Researcher: How does a helical binder hold a surface where oily side chains sit among acids, bases and exposed backbone? The target is ribosomal protein L36 from Cyanobacteriota, and the design is a 64-residue minibinder.

Target sequence: MRRPSQLTRLIWDFYRENHEELQRLQPLAKCKVYRRWGVLHIQCVSQDMADLMAASQKLLREPISQMRLAQKIKISVKNMTVAVFDVKPDTIIA

Starting binder: GPLSEEEFVKIADEIMKKYPSFKKALNEVRKLVDKHAKGFARMVTLAALLRRMRRYYKKLAEAQ

This is the structural model for those sequences.
Amino acid sequence: MRRPSQLTRLIWDFYRENHEELQRLQPLAKCKVYRRWGVLHIQCVSQDMADLMAASQKLLREPISQMRLAQKIKISVKNMTVAVFDVKPDTIIA
Amino acid sequence: GPLSEEEFVKIADEIMKKYPSFKKALNEVRKLVDKHAKGFARMVTLAALLRRMRRYYKKLAEAQ
């Protein structure tokens, strides 16, 4: 039985006070989440899960950008890439 | 030198009072955390401060 990674817990912790957003990201518990070479990998157990995570890309990007954990997020199933999206750095606006 | 959780919060609160812009305040908080924490502790500290900052600026925006 897999425990959520420290990265998954950081993402959930970011939304700890945002119940709706936290609920939408609960499926991360069933994903292998790790970081390598500036990429956050979300390895999903099924295509349906990967599609759900891809649809939640804005929710995923916000904590990763603000915590500067990665430059890209890659969603995959069985080592096959489903989606890759950039995590834009924050821009300073006076 | 390392800062306690309470010291991080106190300084972050001072930064938020100084900067009405979330983005500007976040840059300063990132500098604070980068200076005083490393590795996993840096990520945990930044996540906790971000949660506090998001609450503060949301309330500030709602009051306007």

Modeller: It has to cover the oily groups while finding partners for the polar ones, and it meets the site with helices 2 and 3. All structures and binding effects here are computed, not measured.

Researcher: Characterise the binding outcome of the first trial, F22Y in the binder's helix 2.

Modeller: Greatly improved predicted binding, making this the running best. The ring still rests against target Q66, and tyrosine adds a hydrogen bond to it. That may help, though contacts along binder helix 3 also rearrange.

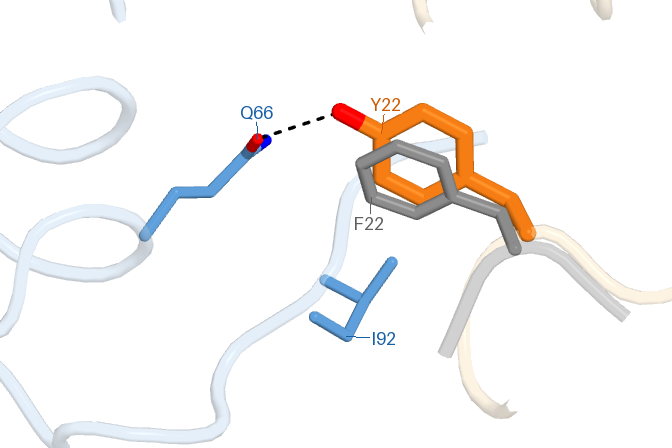
F22Y beside target Q66 and I92, with the old side chain gray, the new one orange and target residues blue. The close-ups each come from a single predicted structure, whose polar contacts are dashed; the text goes by what most predictions agree on, which may be fewer bonds.

Researcher: What's the outcome of F40S, in helix 3?

Modeller: No meaningful predicted shift, so it is not kept. Phenylalanine lies against target Q6 and L10, whereas serine only grazes Q6, suggesting that this packing adds little.

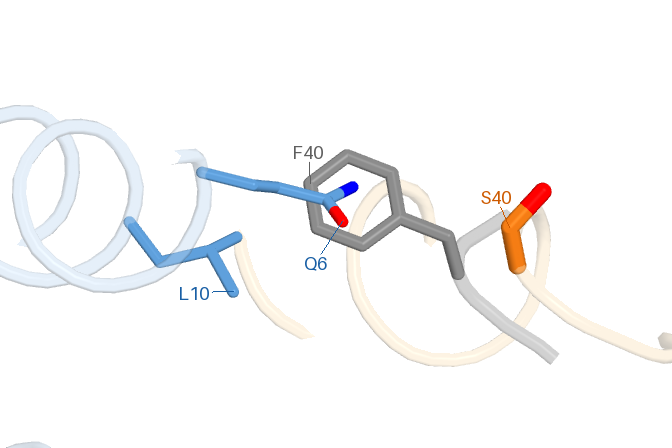
F40S with target Q6 and L10.

Researcher: Would R30K, in helix 2, be preferred over the running best?

Modeller: No, the running best is predicted to bind far better. Its arginine hydrogen-bonds to the backbone of target S65 and Q66, lies against Q66 and R68, and forms a salt bridge with D90. The lysine variant cannot be placed reliably, so positive charge alone seems insufficient.

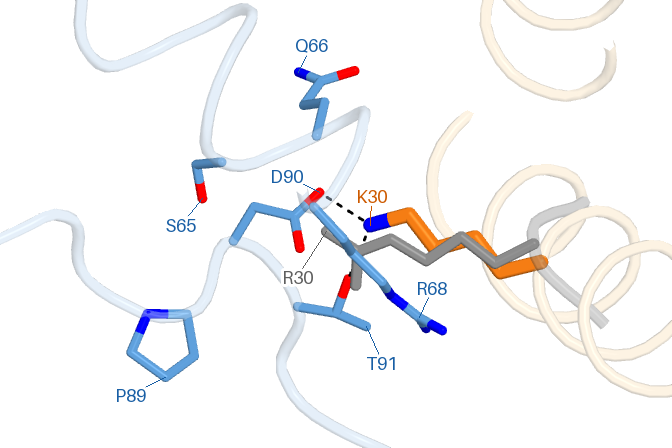
R30K with target S65, Q66, R68 and D90.

Researcher: Characterise the outcome of F40L.

Modeller: Essentially unchanged predicted binding, and phenylalanine stays. Leucine keeps the contact with target Q6 but loses L10, again suggesting a tolerant position.

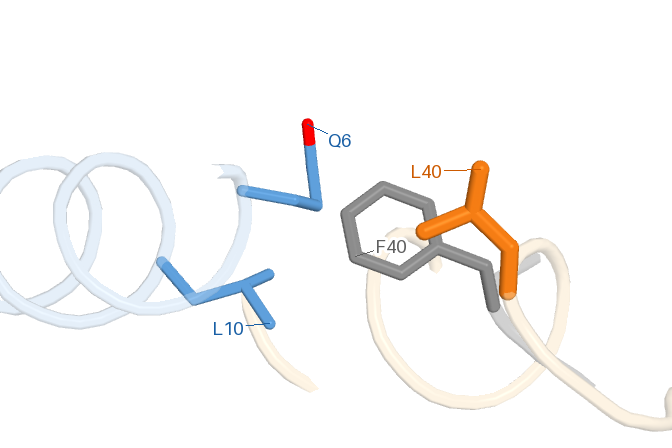
F40L with target Q6 and L10.

Researcher: What comes of M43R, V44T and R54L together, in helix 3?

Modeller: A reduction in predicted binding. Binder R43 keeps target L10 but loses L69, and binder T44 meets target D13. Leucine at 54 still touches target F14 but cannot make arginine's hydrogen bonds to that residue's backbone and to N18. The binder shifts, and its Y22 leaves target Q66. No single change can be blamed.

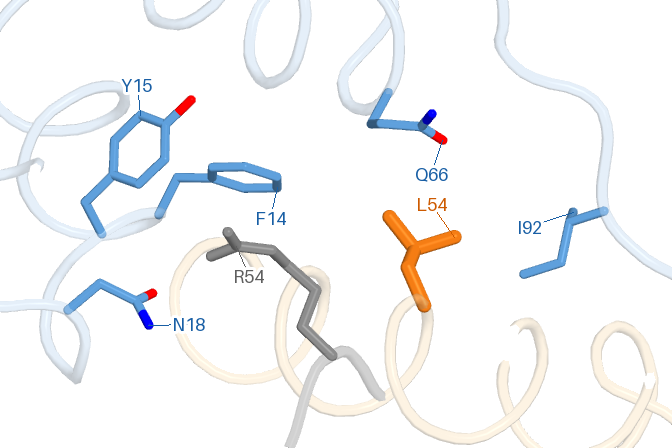
R54L with target F14, Y15, N18, Q66 and I92.

Researcher: Would M43D be preferred?

Modeller: Yes, it is predicted to bind better and becomes the running best. Like methionine, aspartate touches target L10 and L69. Binder R42 gains a hydrogen bond to the backbone of target M67, and binder A47 settles against that residue. An acid may also suit the nearby target R35.

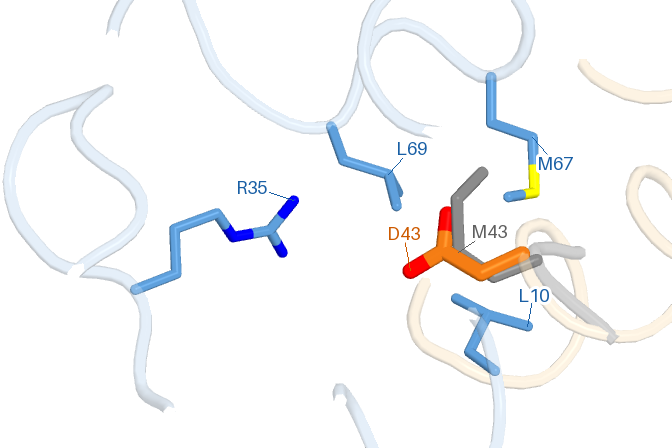
M43D with target L10, R35, M67 and L69.

Researcher: Characterise the combination of R30Y, D43W and R54S.

Modeller: Severely impaired predicted binding, with no dependable placement. Two arginines that bond to target backbone disappear, and a bulky ring replaces the small acid. Their separate costs cannot be read from this trial.

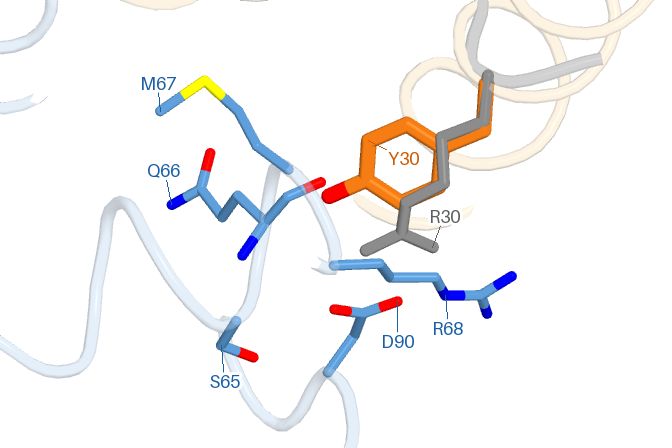
R30Y laid onto the earlier design's pose, with target S65, Q66, R68 and D90.

Researcher: What's the outcome of K23E, in helix 2?

Modeller: No meaningful predicted shift, so lysine stays. It only brushes target D90 and I92, and glutamate finds no lasting partner. Binder R30 loses its salt bridge to target D90 without evident cost.

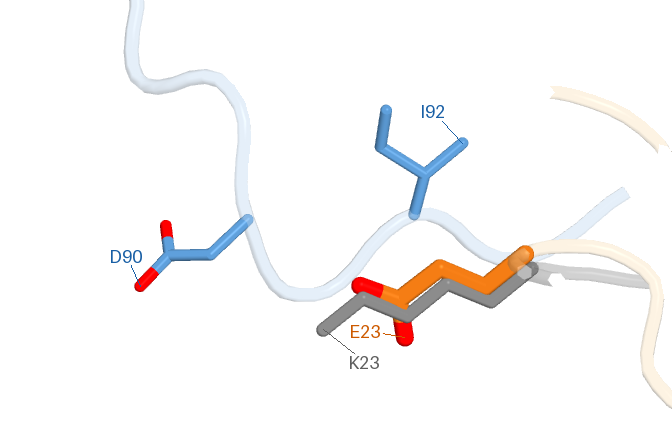
K23E with target D90 and I92.

Researcher: Would K23E combined with F40M and M53L be preferred?

Modeller: Yes, modelled binding is better, and all three enter the running best. Binder E23 now touches target I92, methionine at 40 keeps target Q6, and binder R54 gains target A94. Position 53, in helix 3, has no stable target contact before or after. K23E alone is neutral, and the source of the gain remains unresolved.

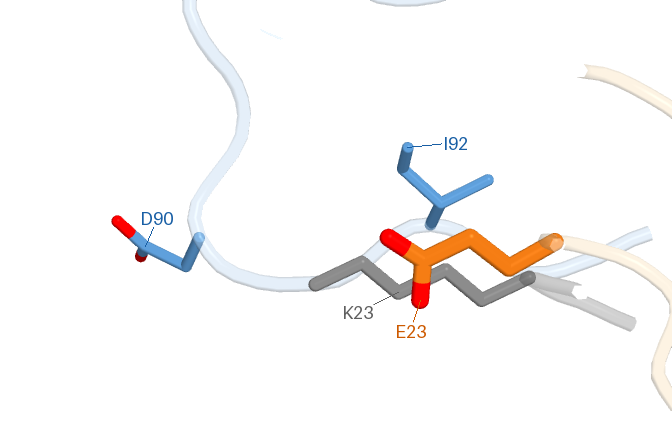
K23E in the combined variant, with target D90 and I92.

Researcher: Characterise the outcome of K58E, in helix 3.

Modeller: Impaired predicted binding. Lysine rests against target A94, while glutamate loses that contact, as does binder R54. A94 ends the target chain, so its terminal carboxylate might repel an acid.

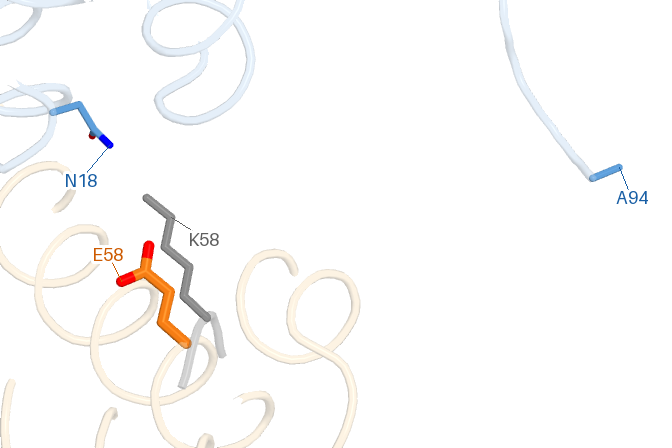
K58E with target N18 and A94.

Researcher: What's the outcome of F8H, in helix 1?

Modeller: A predicted reduction. Neither residue holds a contact with the target, so direct contacts don't explain it. The effect may be indirect, since binder Y22 loses target I93 and A94, and binder R54 also loses A94.

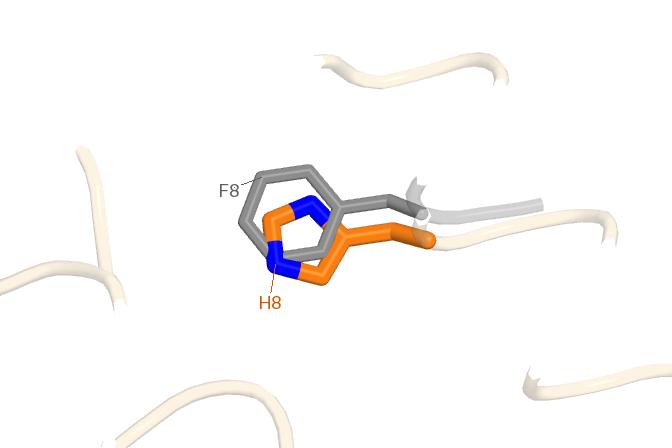
F8H, with no target residue near enough to draw.

Researcher: Would Y57R, in helix 3, be preferred?

Modeller: No; neither is expected to bind better. Tyrosine only skims target A94, and arginine finds no regular partner. Gains around target L10, D13 and F14 may offset losses at S65, I92 and A94.

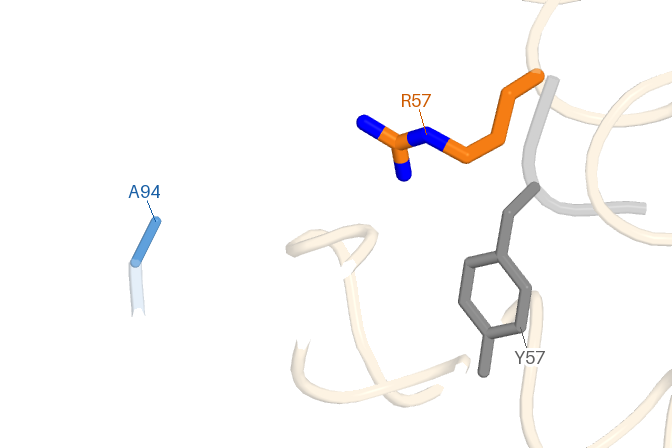
Y57R with target A94.

Researcher: Characterise the outcome of R30E.

Modeller: Greatly impaired predicted binding, with no trustworthy bound arrangement. An acid might look suited to target R68, but glutamate cannot donate arginine's hydrogen bonds to the backbone of target S65 and Q66, which probably matter more.

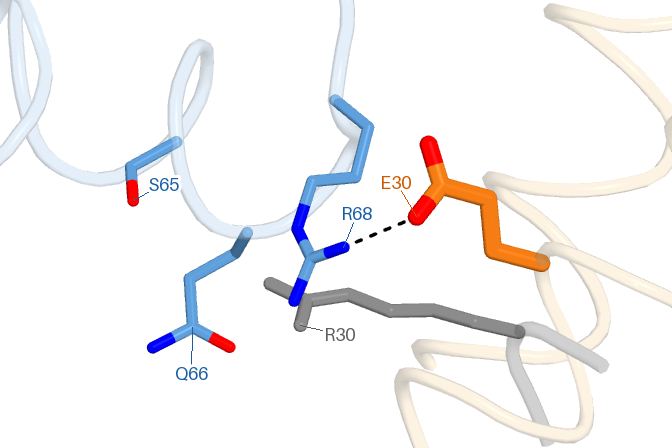
R30E with target S65, Q66 and R68.

Researcher: What comes of E23D, D43Q and R55G together?

Modeller: A large predicted reduction. In the running best, binder D43 and R55 form salt bridges with target R35 and E17 respectively. Both vanish, and the shorter acid at 23 loses target I92. Glycine may also loosen helix 3, but the trial isolates none of these effects.

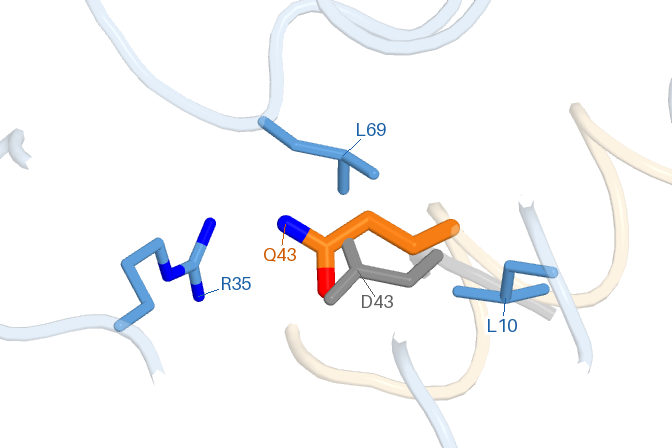
D43Q with target L10, R35 and L69.

Researcher: Would Y22L be preferred?

Modeller: No; predicted binding is about equal, so tyrosine stays. Yet leucine gives up the hydrogen bond to target Q66 and the packing against Q66, I92, I93 and A94. The contacts don't explain this tie, which cautions against crediting the earlier F22Y gain simply to a hydrogen bond.

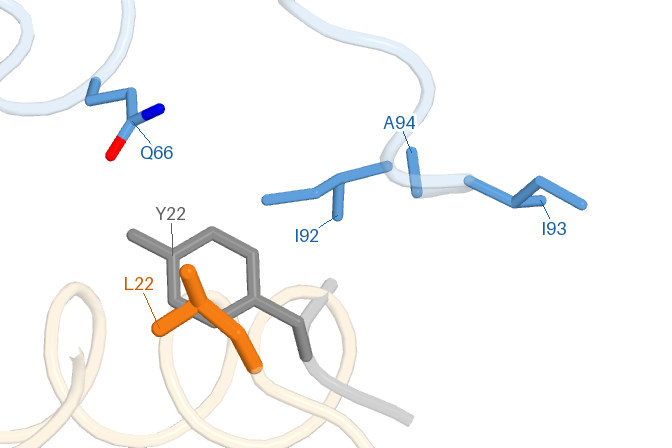
Y22L with target Q66, I92, I93 and A94.

Researcher: Characterise R30Y on its own.

Modeller: Impaired predicted binding, though less so than with lysine or glutamate. Tyrosine still lies against target Q66 and R68 and bonds to the Q66 backbone, but misses S65. It seems to do part of arginine's job.

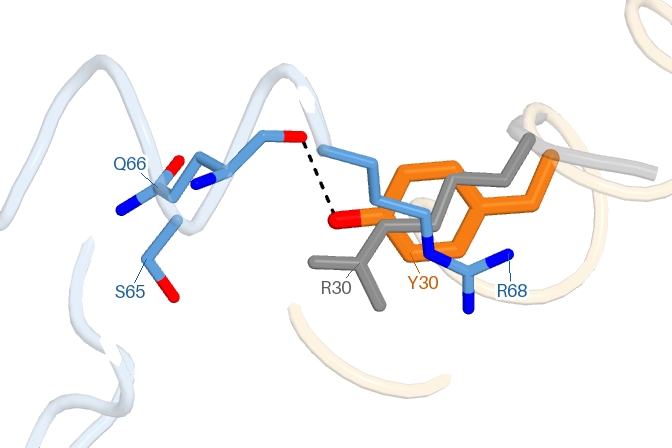
R30Y with target S65, Q66 and R68.

Researcher: What's the outcome of A47K, in helix 3?

Modeller: A large predicted reduction, leaving the binder's placement uncertain. Alanine lightly touches target L10, D13 and M67. There is probably too little room for lysine, despite the nearby acid.

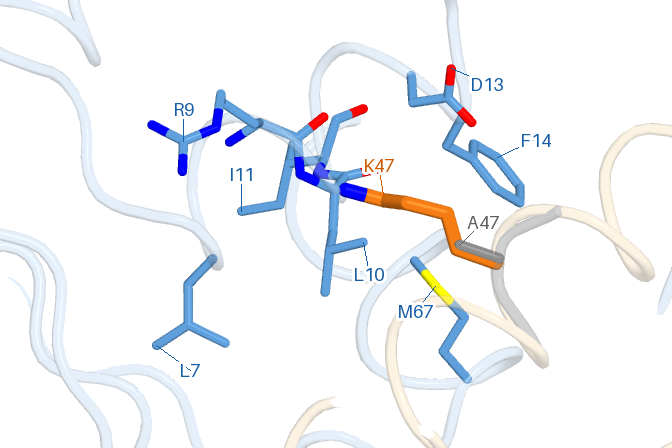
A47K laid onto the earlier design's pose, with target L10, D13, F14 and M67.

Researcher: Which design is best overall?

Modeller: The one carrying F22Y, K23E, F40M, M43D and M53L. It is predicted to bind far better than the start, with a confidently modelled interface.

Final binder: GPLSEEEFVKIADEIMKKYPSYEKALNEVRKLVDKHAKGMARDVTLAALLRRLRRYYKKLAEAQ

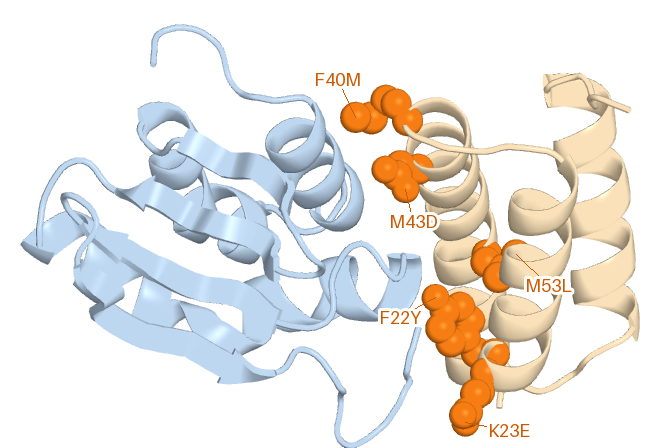
The final complex, with the target pale blue, the binder pale orange and side chains that differ from the start as orange spheres.

Researcher: What does this target want from a binder?

Modeller: The predictions favor arginine at binder position 30, bonding to the backbone of target S65 and Q66, aspartate at 43 near target R35, and a small residue at 47. Tyrosine beats phenylalanine at 22, although leucine matches it in the later design. Lysine is preferred to glutamate at 58, and phenylalanine to histidine at 8.

The modelled interface also sets binder L46 and L50 against target M67 and F14, pairs binder R51 and R55 with target D13 and E17, and bonds binder R42 and R54 to target backbone, though no trial changes these singly. Binder positions 23, 40 and 57 look more tolerant. The predictions argue against replacing the binder's R30, crowding position 47, or removing several salt bridges or backbone hydrogen bonds at once.